The target is a bacterial cyclic nucleotide-binding domain-containing protein.

Target sequence: MQSNALGKVYQANEIIVRQGEVGNCMYVIQSGKVELIKGSEGHEIFVGELGEGDFFGEMELFVKEPRAVTVRALSEVRVLTVDQKLLLRRIQEDPSLGFRIIQKLSHRVRELETELINATRAHLDDALEMIRHSSQ

Starting antibody Fv, its heavy (H:) and light (L:) chains each numbered sequentially: VH: QVQLQQSRAELARPGASVKMSCKASGYTFTSYIMQWVKQRPGQALEWIGYISPYNGDTKNNQKFKDKATLTADKSSSTAYMQLSSLTSDDSAVYYCARGIAYLEYWGQGTTLTVSS VL: DIVLTQSPAILSVTPGDSVSLSCRASQSVSKNLHWYQQRSHESPRLLITYASKLESGIPSRFSGNGSGTDFTLNINSVETEDFGMYFCQQRSSGLITFGGGTKLEIK

Here is the predicted structure of the unmutated complex.
């Protein structure tokens, strides 16, 4: 996914978006890598790593919620800022863009489902272990 | 092709200072954070600190605050670490490594021996 | 500071054995846990990022799992080039810490 417009540059270790802040745009990575994290310092939860051609921040365009994650640059990063109007125009011009966004979100949902199943299984295993100890 | 070439082994006396180098090639030097790591013989790795070659910002492990000074030269794509007031505890191999969350590329190490 | 405790300190095995190396964090690091190999007289080599993501060029006999405080590096069917030191590493609040290491040696 590429744009003719040049995006804003962030340096390694800079925060591009901070969890909990209000925003009305998404970002398309033109170069570099970022990591997505939730939570506070010392209790950060890794959500994903993204690179060139990837996007983030799209939920604020669709759901009108505060930023769900913090996004930190892992290198020098160039990102294009895309608001809802620009996004809709680009999808009208190239419908395959809309399809690629849906594919990426679908893959992300599958990944989250897998993580949830694994976490639930781990909690059940812990509970069963406690029950086993209690019955000895 | 990313390479981090570190300077040669150093022999120093207690109380002296040494400055070692880490020359980067195969990537844009200013686009990545450079880390420094200490490893005494037979011991674990110990994080010293990092420098941003872009703007010179540094962060050091508190243990090394008064021991290690990190600098970088954009024109030569070289990061430097100066160790001051040397003691025998400073005898170790010192690595530079590129990264933030994890350290993807490592230099070959510079051995420092501090002896009377 | 977050302390990473690796066990065992030394693991003696025969080529072909399968092994698991443990790393325990003093508080949750989520999946922000990475693994390195260091062969004798070499610098460390990144193996696994974020607990389970195998780095490019690393053989598939290596795998990792865990989240929170308990992490495992698995080596399925150890080969002679696998002997050496293994370290775990985390980063939080801009601070990096390493585990004490596990030496994998030939029995």
């Amino acid at each position: 996914m590429q744009s003719n417009a040049l995006g804003k540059v962030y340096q390694a270790n800079e925060i591009i978006v901070r969890q909990g802040e209000v925003g009305n745009c998404m970002y398309v990575i033109q170069s570099g890598k970022v990591e997505l994290i939730k939570g506070s310092e010392g209790h950060e939860i890794f959500v994903g790593e993204l690179g060139e051609g990837d996007f983030f921040g799209e939920m604020e365009l669709f759901v009108k919620e505060p930023r769900a994650v913090t996004v930190r640059a892992l290198s020098e990063v160039r990102v294009l800022t895309v608001d809802q109007k620009l996004l809709l125009r680009r999808i009208q011009e190239d419908p395959s863009l809309g399809f690629r966004i849906i594919q990426k979100l679908s893959h992300r949902v599958r990944e989250l489902e897998t993580e949830l199943i694994n976490a639930t299984r781990a909690h059940l295993d812990d509970a069963l272990e406690m029950i086993r100890h209690s019955s000895q | 092709q990313v390479q981090l070439q570190q300077s040669r082994a150093e022999l120093a006396r207690p109380g002296a200072s040494v400055k070692m180098s880490c020359k980067a090639s195969g990537y844009t030097f200013t686009s990545y954070i450079m880390q420094w790591v200490k490893q005494r013989p037979g011991q674990a790795l110990e994080w010293i600190g990092y420098i941003s070659p872009y703007n010179g910002d540094t962060k050091n492990n508190q243990k090394f605050k008064d021991k290690a000074t990190l600098t970088a030269d954009k024109s030569s794509s070289t990061a430097y670490m100066q160790l001051s007031s040397l003691t025998s505890d400073d005898s170790a191999v010192y690595y530079c490594a590129r990264g933030i969350a994890y350290l993807e590329y490592w230099g070959q190490g510079t051995t420092l021996t501090v002896s009377s | 500071d977050i302390v990473l405790t690796q066990s065992p300190a030394i693991l003696s095995v025969t080529p072909g054995d399968s092994v698991s190396l443990s790393c325990r964090a003093s508080q949750s690091v989520s999946k922000n846990l990475h693994w390195y190999q260091q062969r004798s007289h070499e610098s460390p080599r990144l193996l696994i990022t974020y607990a389970s993501k195998l780095e490019s060029g690393i053989p598939s006999r290596f795998s990792g799992n865990g989240s929170g405080t308990d992490f495992t590096l698995n080596i399925n069917s150890v080969e002679t080039e696998d002997f050496g030191m293994y370290f775990c590493q985390q980063r939080s609040s801009g601070l990096i810490t390493f585990g004490g290491g596990t030496k994998l040696e030939i029995k």

All structures and binding outcomes here are computed predictions, and none is measured in the laboratory.

## Round 1

Do H:A101->V and H:Y102->E leave predicted affinity intact?

Result: No, it drops sharply, and the model cannot place the antibody reliably. In the parent sequence, the best design so far, H:A101 grazes the target's E35 and L74, while H:Y102 hydrogen-bonds to its E49. Glutamate plausibly repels E49, though valine may also contribute. Both mutations are discarded.

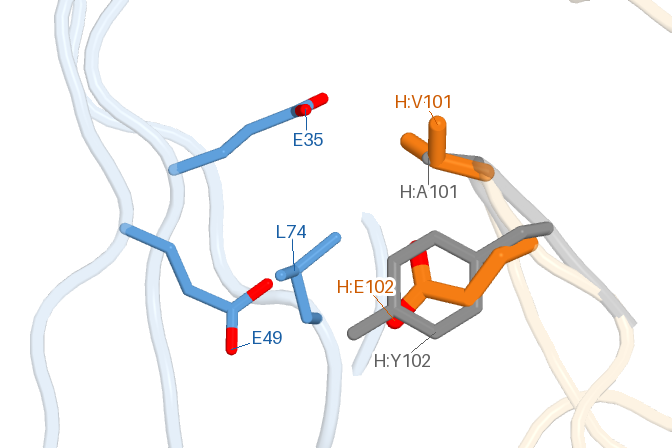
H:A101->V and H:Y102->E overlaid on the parent pose near E35, E49 and L74, with old side chains gray, new ones orange and target residues blue. Here and below, any dashes link polar atoms that lie close in one sampled model; only those that persist from model to model count as bonds in the text.

## Round 2

In the model, do H:S31->H, H:I100->Y, H:A101->R and L:K31->F tighten or loosen the complex?

Result: They loosen it greatly, leaving no dependable pose. The parent's H:S31 hydrogen-bonds to the target's E76, H:I100 rests against A12, N13 and L74, and L:K31 brushes F46. Bulkier side chains may crowd these surfaces, but no single mutation can be blamed. None is kept.

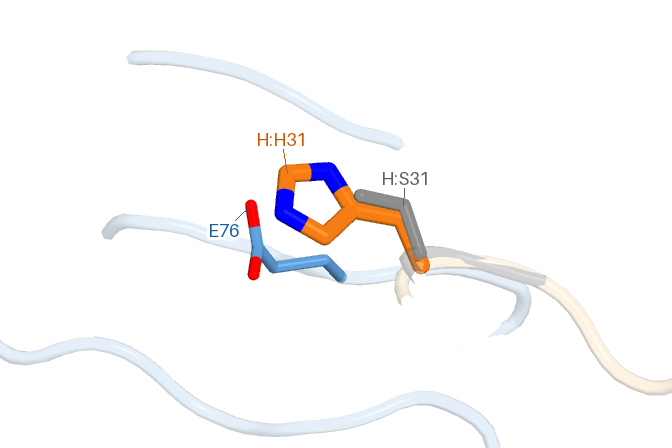
H:S31->H overlaid on the parent pose beside the target's E76.

## Round 3

Is the variant with H:S31->N, L:S28->Y, L:S30->F and L:S93->Y a stronger or weaker predicted binder than the parent sequence?

Result: Much weaker, with its placement uncertain, so the parent stays. L:S28 has no lasting target contact, but L:S30 lies against I45 and hydrogen-bonds to the F46 backbone, and L:S93 touches E41. Aromatic rings may not fit there, and the H:S31 bond to E76 is also at risk.

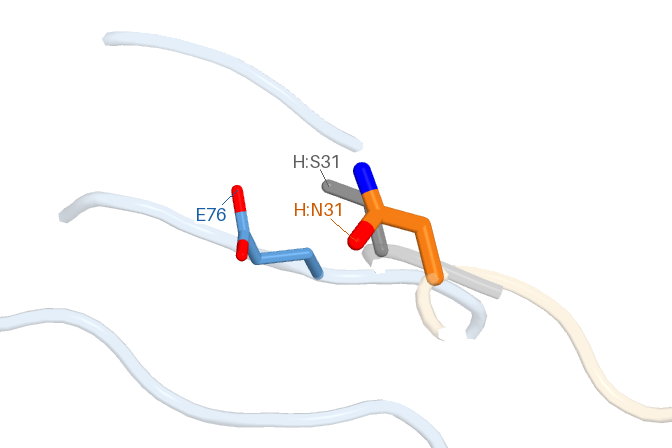
H:S31->N beside the target's E76.

## Round 4

Are H:S31->T and L:S30->K predicted to strengthen or weaken binding?

Result: They are predicted to weaken it severely, and no convincing complex forms. Threonine retains a hydroxyl for the target's E76 but adds a branch, while lysine removes the short polar group beside the F46 backbone. Either could disturb a close hydrogen bond. Both serines remain.

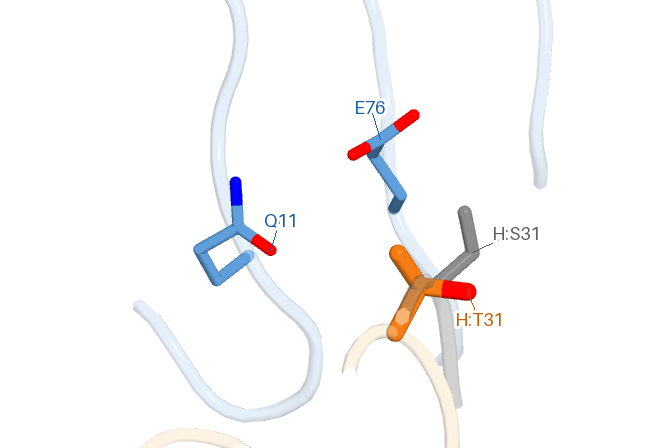
H:S31->T with the target's Q11 and E76.

## Round 5

What would you expect from applying H:Y32->D and H:Y54->W?

Result: Expect far weaker binding, with no settled pose. The parent's H:Y32 leans on the target's S75, and H:Y54 on Q11. Aspartate trades a ring for a negative charge near the acidic E76, while tryptophan needs extra room. Either could be costly, and neither is adopted.

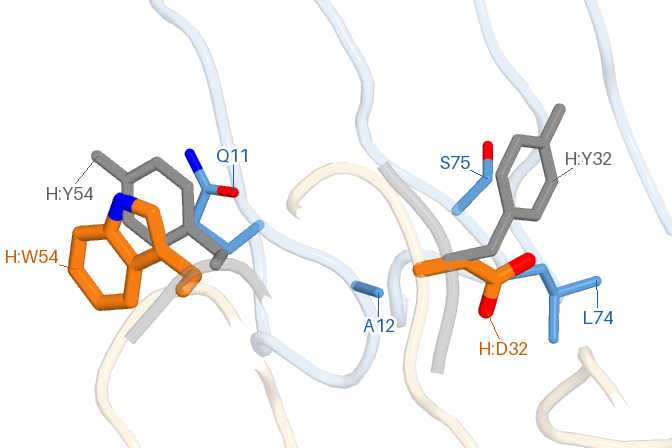
H:Y32->D and H:Y54->W with the target's Q11, A12, L74 and S75.

## Round 6

True or false: H:Y32->F and L:Y50->F would boost predicted affinity.

Result: False; it falls steeply and the pose becomes unreliable. Each mutation removes only a hydroxyl. The parent's L:Y50 hydrogen-bonds to the target's E35 and lies against F46, whereas H:Y32 simply packs against S75. That makes the light-chain hydroxyl the likelier loss, though it is not tested alone. Both tyrosines stay.

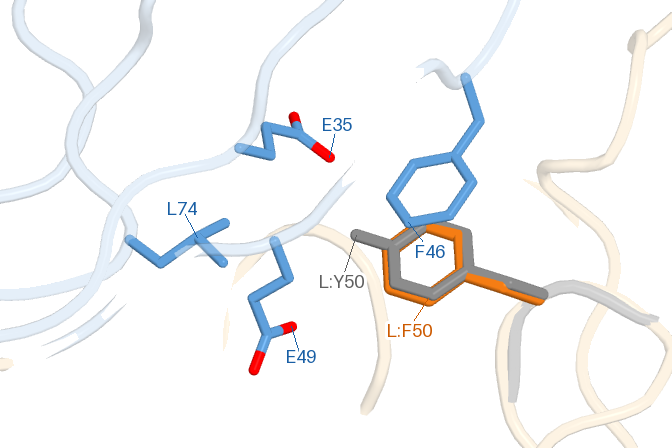
L:Y50->F overlaid on the parent pose among the target's E35, F46, E49 and L74.

## Round 7

Do L:N32->D and L:S93->D leave predicted affinity intact?

Result: It actually increases, and this variant becomes the parent sequence. L:32 exchanges a hydrogen bond to the target's E44 backbone for packing against F46. L:93 shifts from E41 to G42, nestling against it and bonding to its backbone. Aspartate accepts hydrogen bonds well from backbone amides, which may offset the like charge of nearby E44. The gain comes despite H:I100 losing contact with A12, and L:S30 with I45.

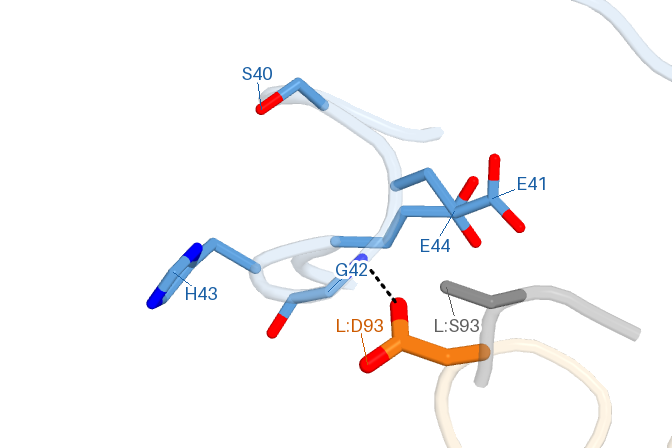
L:S93->D beside the target loop from S40 to E44.

## Round 8

In the model, do H:I33->L, H:I100->Q, L:R91->P and L:S92->T tighten or loosen the complex?

Result: They tighten it, and all four carry forward. H:Q100 keeps isoleucine's contact with the target's L74 and adds hydrogen bonds to N13 and the A73 backbone, so a polar tip appears to suit this spot. L:P91 has no regular contact, giving up arginine's salt bridge with E35 but also its unfavorable closeness to R72. H:L33 still rests on A12, and L:T92 still only skims E44.

Elsewhere, L:S30 gains packing against F46 and L:D93 against E44, while L:D32 now sits near the like-charged E35. Credit belongs to the set as a whole.

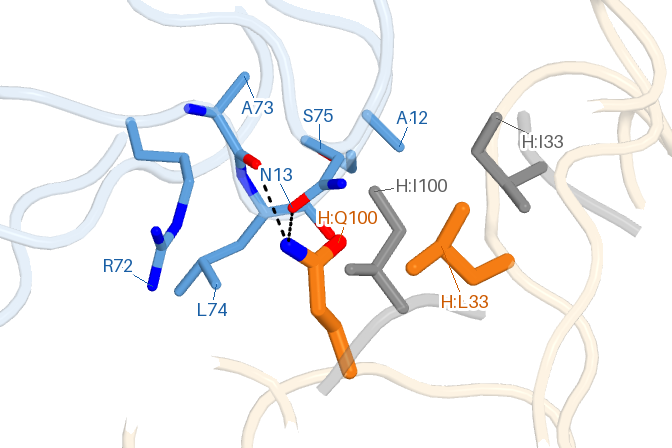
H:I100->Q and H:I33->L with the target's A12, N13 and R72 through S75.

## Round 9

Is the variant with H:Y50->F and H:Y102->D a stronger or weaker predicted binder than the parent sequence?

Result: Far weaker, without a trustworthy pose, and it is set aside. The parent's H:Y50 hydrogen-bonds to the target's N13, and H:Y102 now bonds to K33. Phenylalanine lacks the hydroxyl, while aspartate may be too short for K33 and, as in round 1, brings acid near E49.

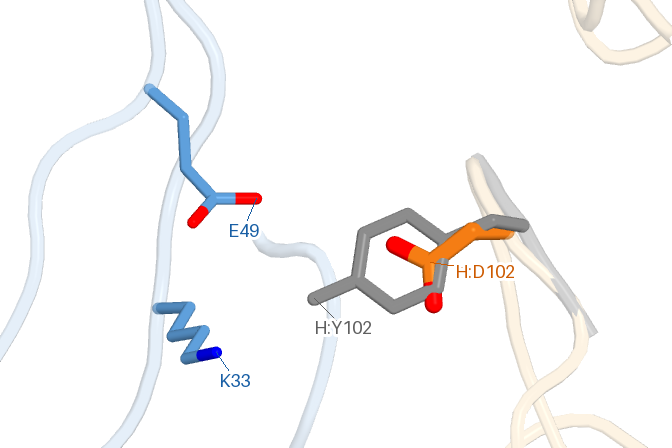
H:Y102->D overlaid on the parent pose near the target's K33 and E49.

## Round 10

Are H:Q100->G and L:D93->S predicted to strengthen or weaken binding?

Result: They are predicted to weaken it greatly, leaving the pose unresolved. Glycine removes the side chain that reaches the target's N13, A73 and L74. Serine, tolerated in the starting design, gives up the carboxylate beside G42 and E44. Two anchors probably suffer at once, and the parent stands.

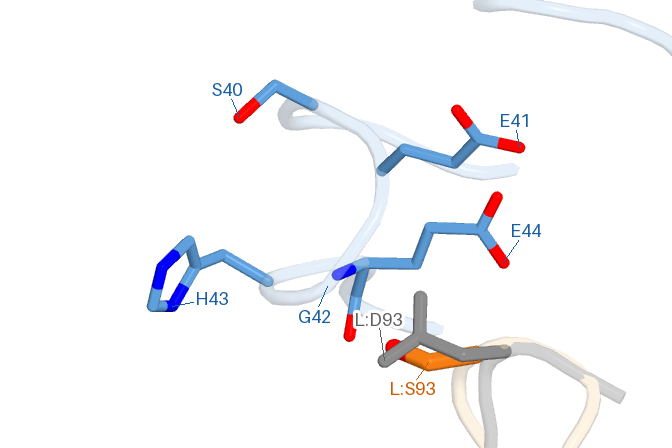
L:D93->S overlaid on the parent pose beside the target's S40 through E44.

## Round 11

What would you expect from applying H:T30->R and H:Y102->S?

Result: Expect much weaker binding, with no credible placement. The parent's H:T30 hardly meets the target's Q11, whereas H:Y102 hydrogen-bonds to K33. Serine has a hydroxyl but no negative charge, so reach or ring shape may matter too, although the arginine could be responsible. Neither mutation is retained.

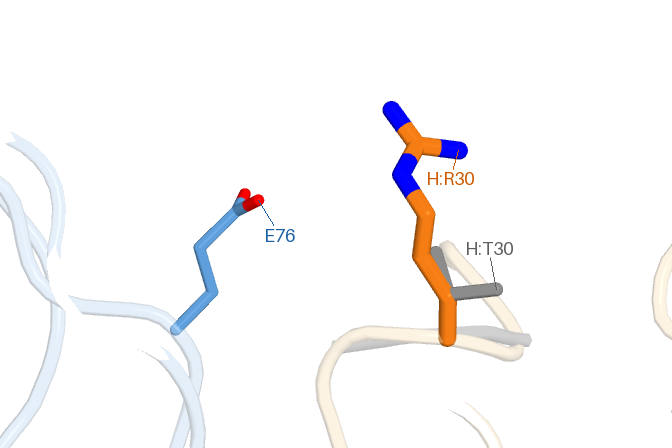
H:T30->R overlaid on the parent pose near the target's E76.

## Round 12

True or false: H:Y50->W and L:S30->T would boost predicted affinity.

Result: True, it goes up, and this becomes the parent sequence. H:W50 packs against the target's N13 where tyrosine made a hydrogen bond, so a broad ring may compensate for the hydroxyl. L:T30 keeps the bond to the F46 backbone but loses the packing there. L:D93 also gains a bond to the H43 backbone. The contacts do not reveal which mutation helps more.

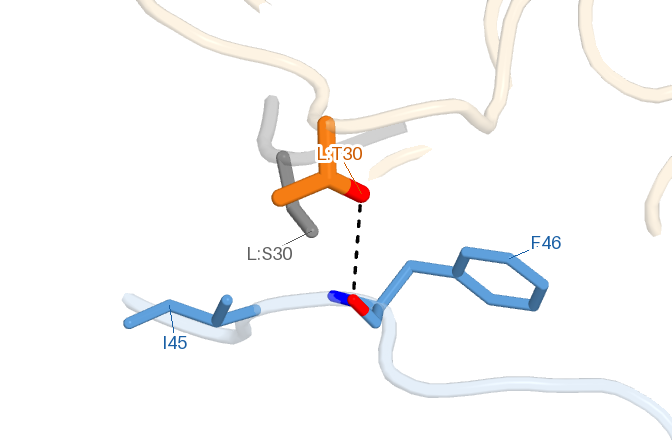
L:S30->T beside the target's I45 and F46.

## Round 13

Do H:Y102->H and L:T30->I leave predicted affinity intact?

Result: No, it drops, and the parent stays. H:Y102 hydrogen-bonds to the target's K33 and E49, but the shorter histidine only grazes E49. L:I30 packs against I45 and F46, yet loses the bond to the F46 backbone. Added hydrophobic contact apparently does not repay the lost hydrogen bonds.

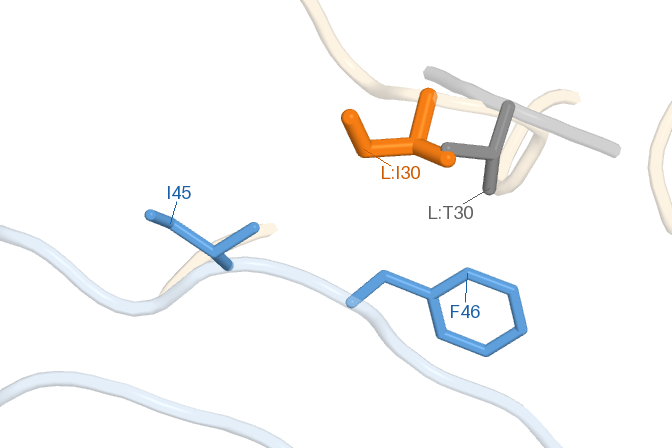
L:T30->I beside the target's I45 and F46.

## Round 14

In the model, do H:E104->W and L:D93->N tighten or loosen the complex?

Result: They loosen it drastically, leaving no reliable pose, and are dropped. The parent's L:D93 bonds to the target backbone at G42, H43 and E44. Asparagine swaps one acceptor oxygen for a donor, which may spoil that arrangement. H:E104 has no stable target contact, but tryptophan could disturb its own loop.

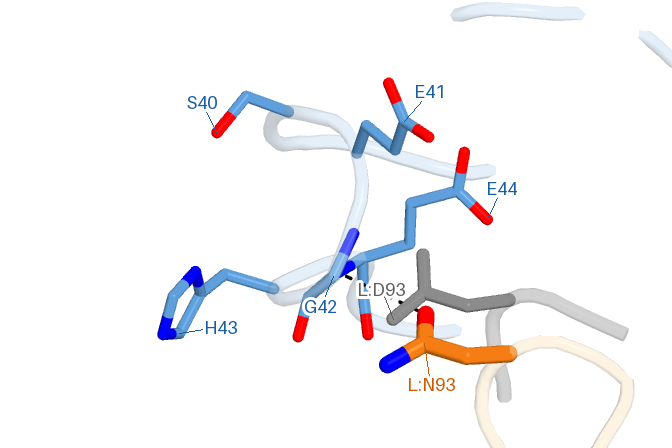
L:D93->N beside the target loop from S40 to E44.

## Round 15

Is the variant with H:Y54->S and L:T30->R a stronger or weaker predicted binder than the parent sequence?

Result: Weaker, so it is not kept. H:S54 still touches the target's Q11, with a smaller side chain. L:R30 lies against I45 and forms a salt bridge with E115, but loses the F46 backbone bond. As in round 13, new contacts seem not to make up for what is removed.

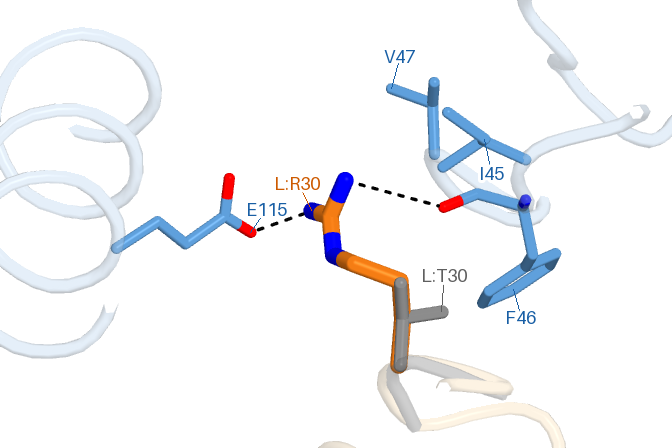
L:T30->R with the target's I45, F46, V47 and E115.

## What the predictions favor

The best design comes from round 12. It has a confidently modelled interface and is predicted to bind far better than the start, carrying H:I33->L, H:Y50->W, H:I100->Q, L:S30->T, L:N32->D, L:R91->P, L:S92->T and L:S93->D.

Final sequence: VH: QVQLQQSRAELARPGASVKMSCKASGYTFTSYLMQWVKQRPGQALEWIGWISPYNGDTKNNQKFKDKATLTADKSSSTAYMQLSSLTSDDSAVYYCARGQAYLEYWGQGTTLTVSS VL: DIVLTQSPAILSVTPGDSVSLSCRASQSVTKDLHWYQQRSHESPRLLITYASKLESGIPSRFSGNGSGTDFTLNINSVETEDFGMYFCQQPTDGLITFGGGTKLEIK

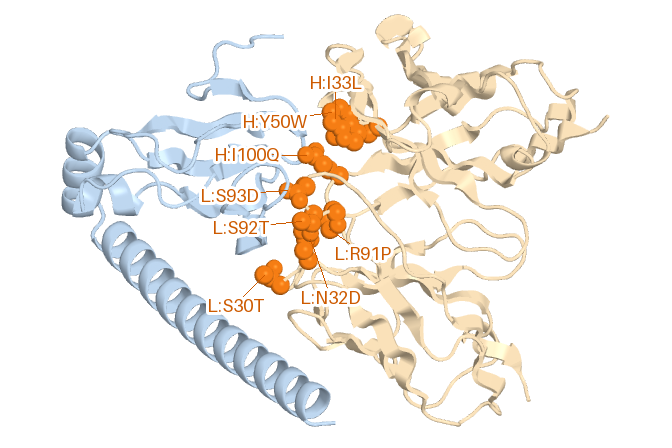
The final complex, with the target pale blue, the binder pale orange and side chains that differ from the start as orange spheres.

Because mutations always come in groups, each positional preference is an inference. On the heavy chain, the predictions favor a small serine at H:31 for the target's E76, a long polar glutamine at H:100 for N13, A73 and L74, and tyrosine at H:102 to bridge K33 and E49. Around these, H:Y32, H:L33, H:W50 and H:Y54 provide packing against S75, A12, N13 and Q11, respectively.

On the light chain, they favor a short hydroxyl side chain at L:30 for the F46 backbone, tyrosine at L:50 for F46 and a neighboring glutamate (E49 in the final model), and aspartate at L:93 for the backbone from G42 to E44. L:D32 packs against F46. Both aspartates are tolerated near target glutamates, so net charge alone is a poor guide.

The predictions argue against enlarging H:31, putting shorter or acidic residues at H:102, placing bulky or long charged residues at L:30, and removing the L:50 hydroxyl or the L:93 carboxylate.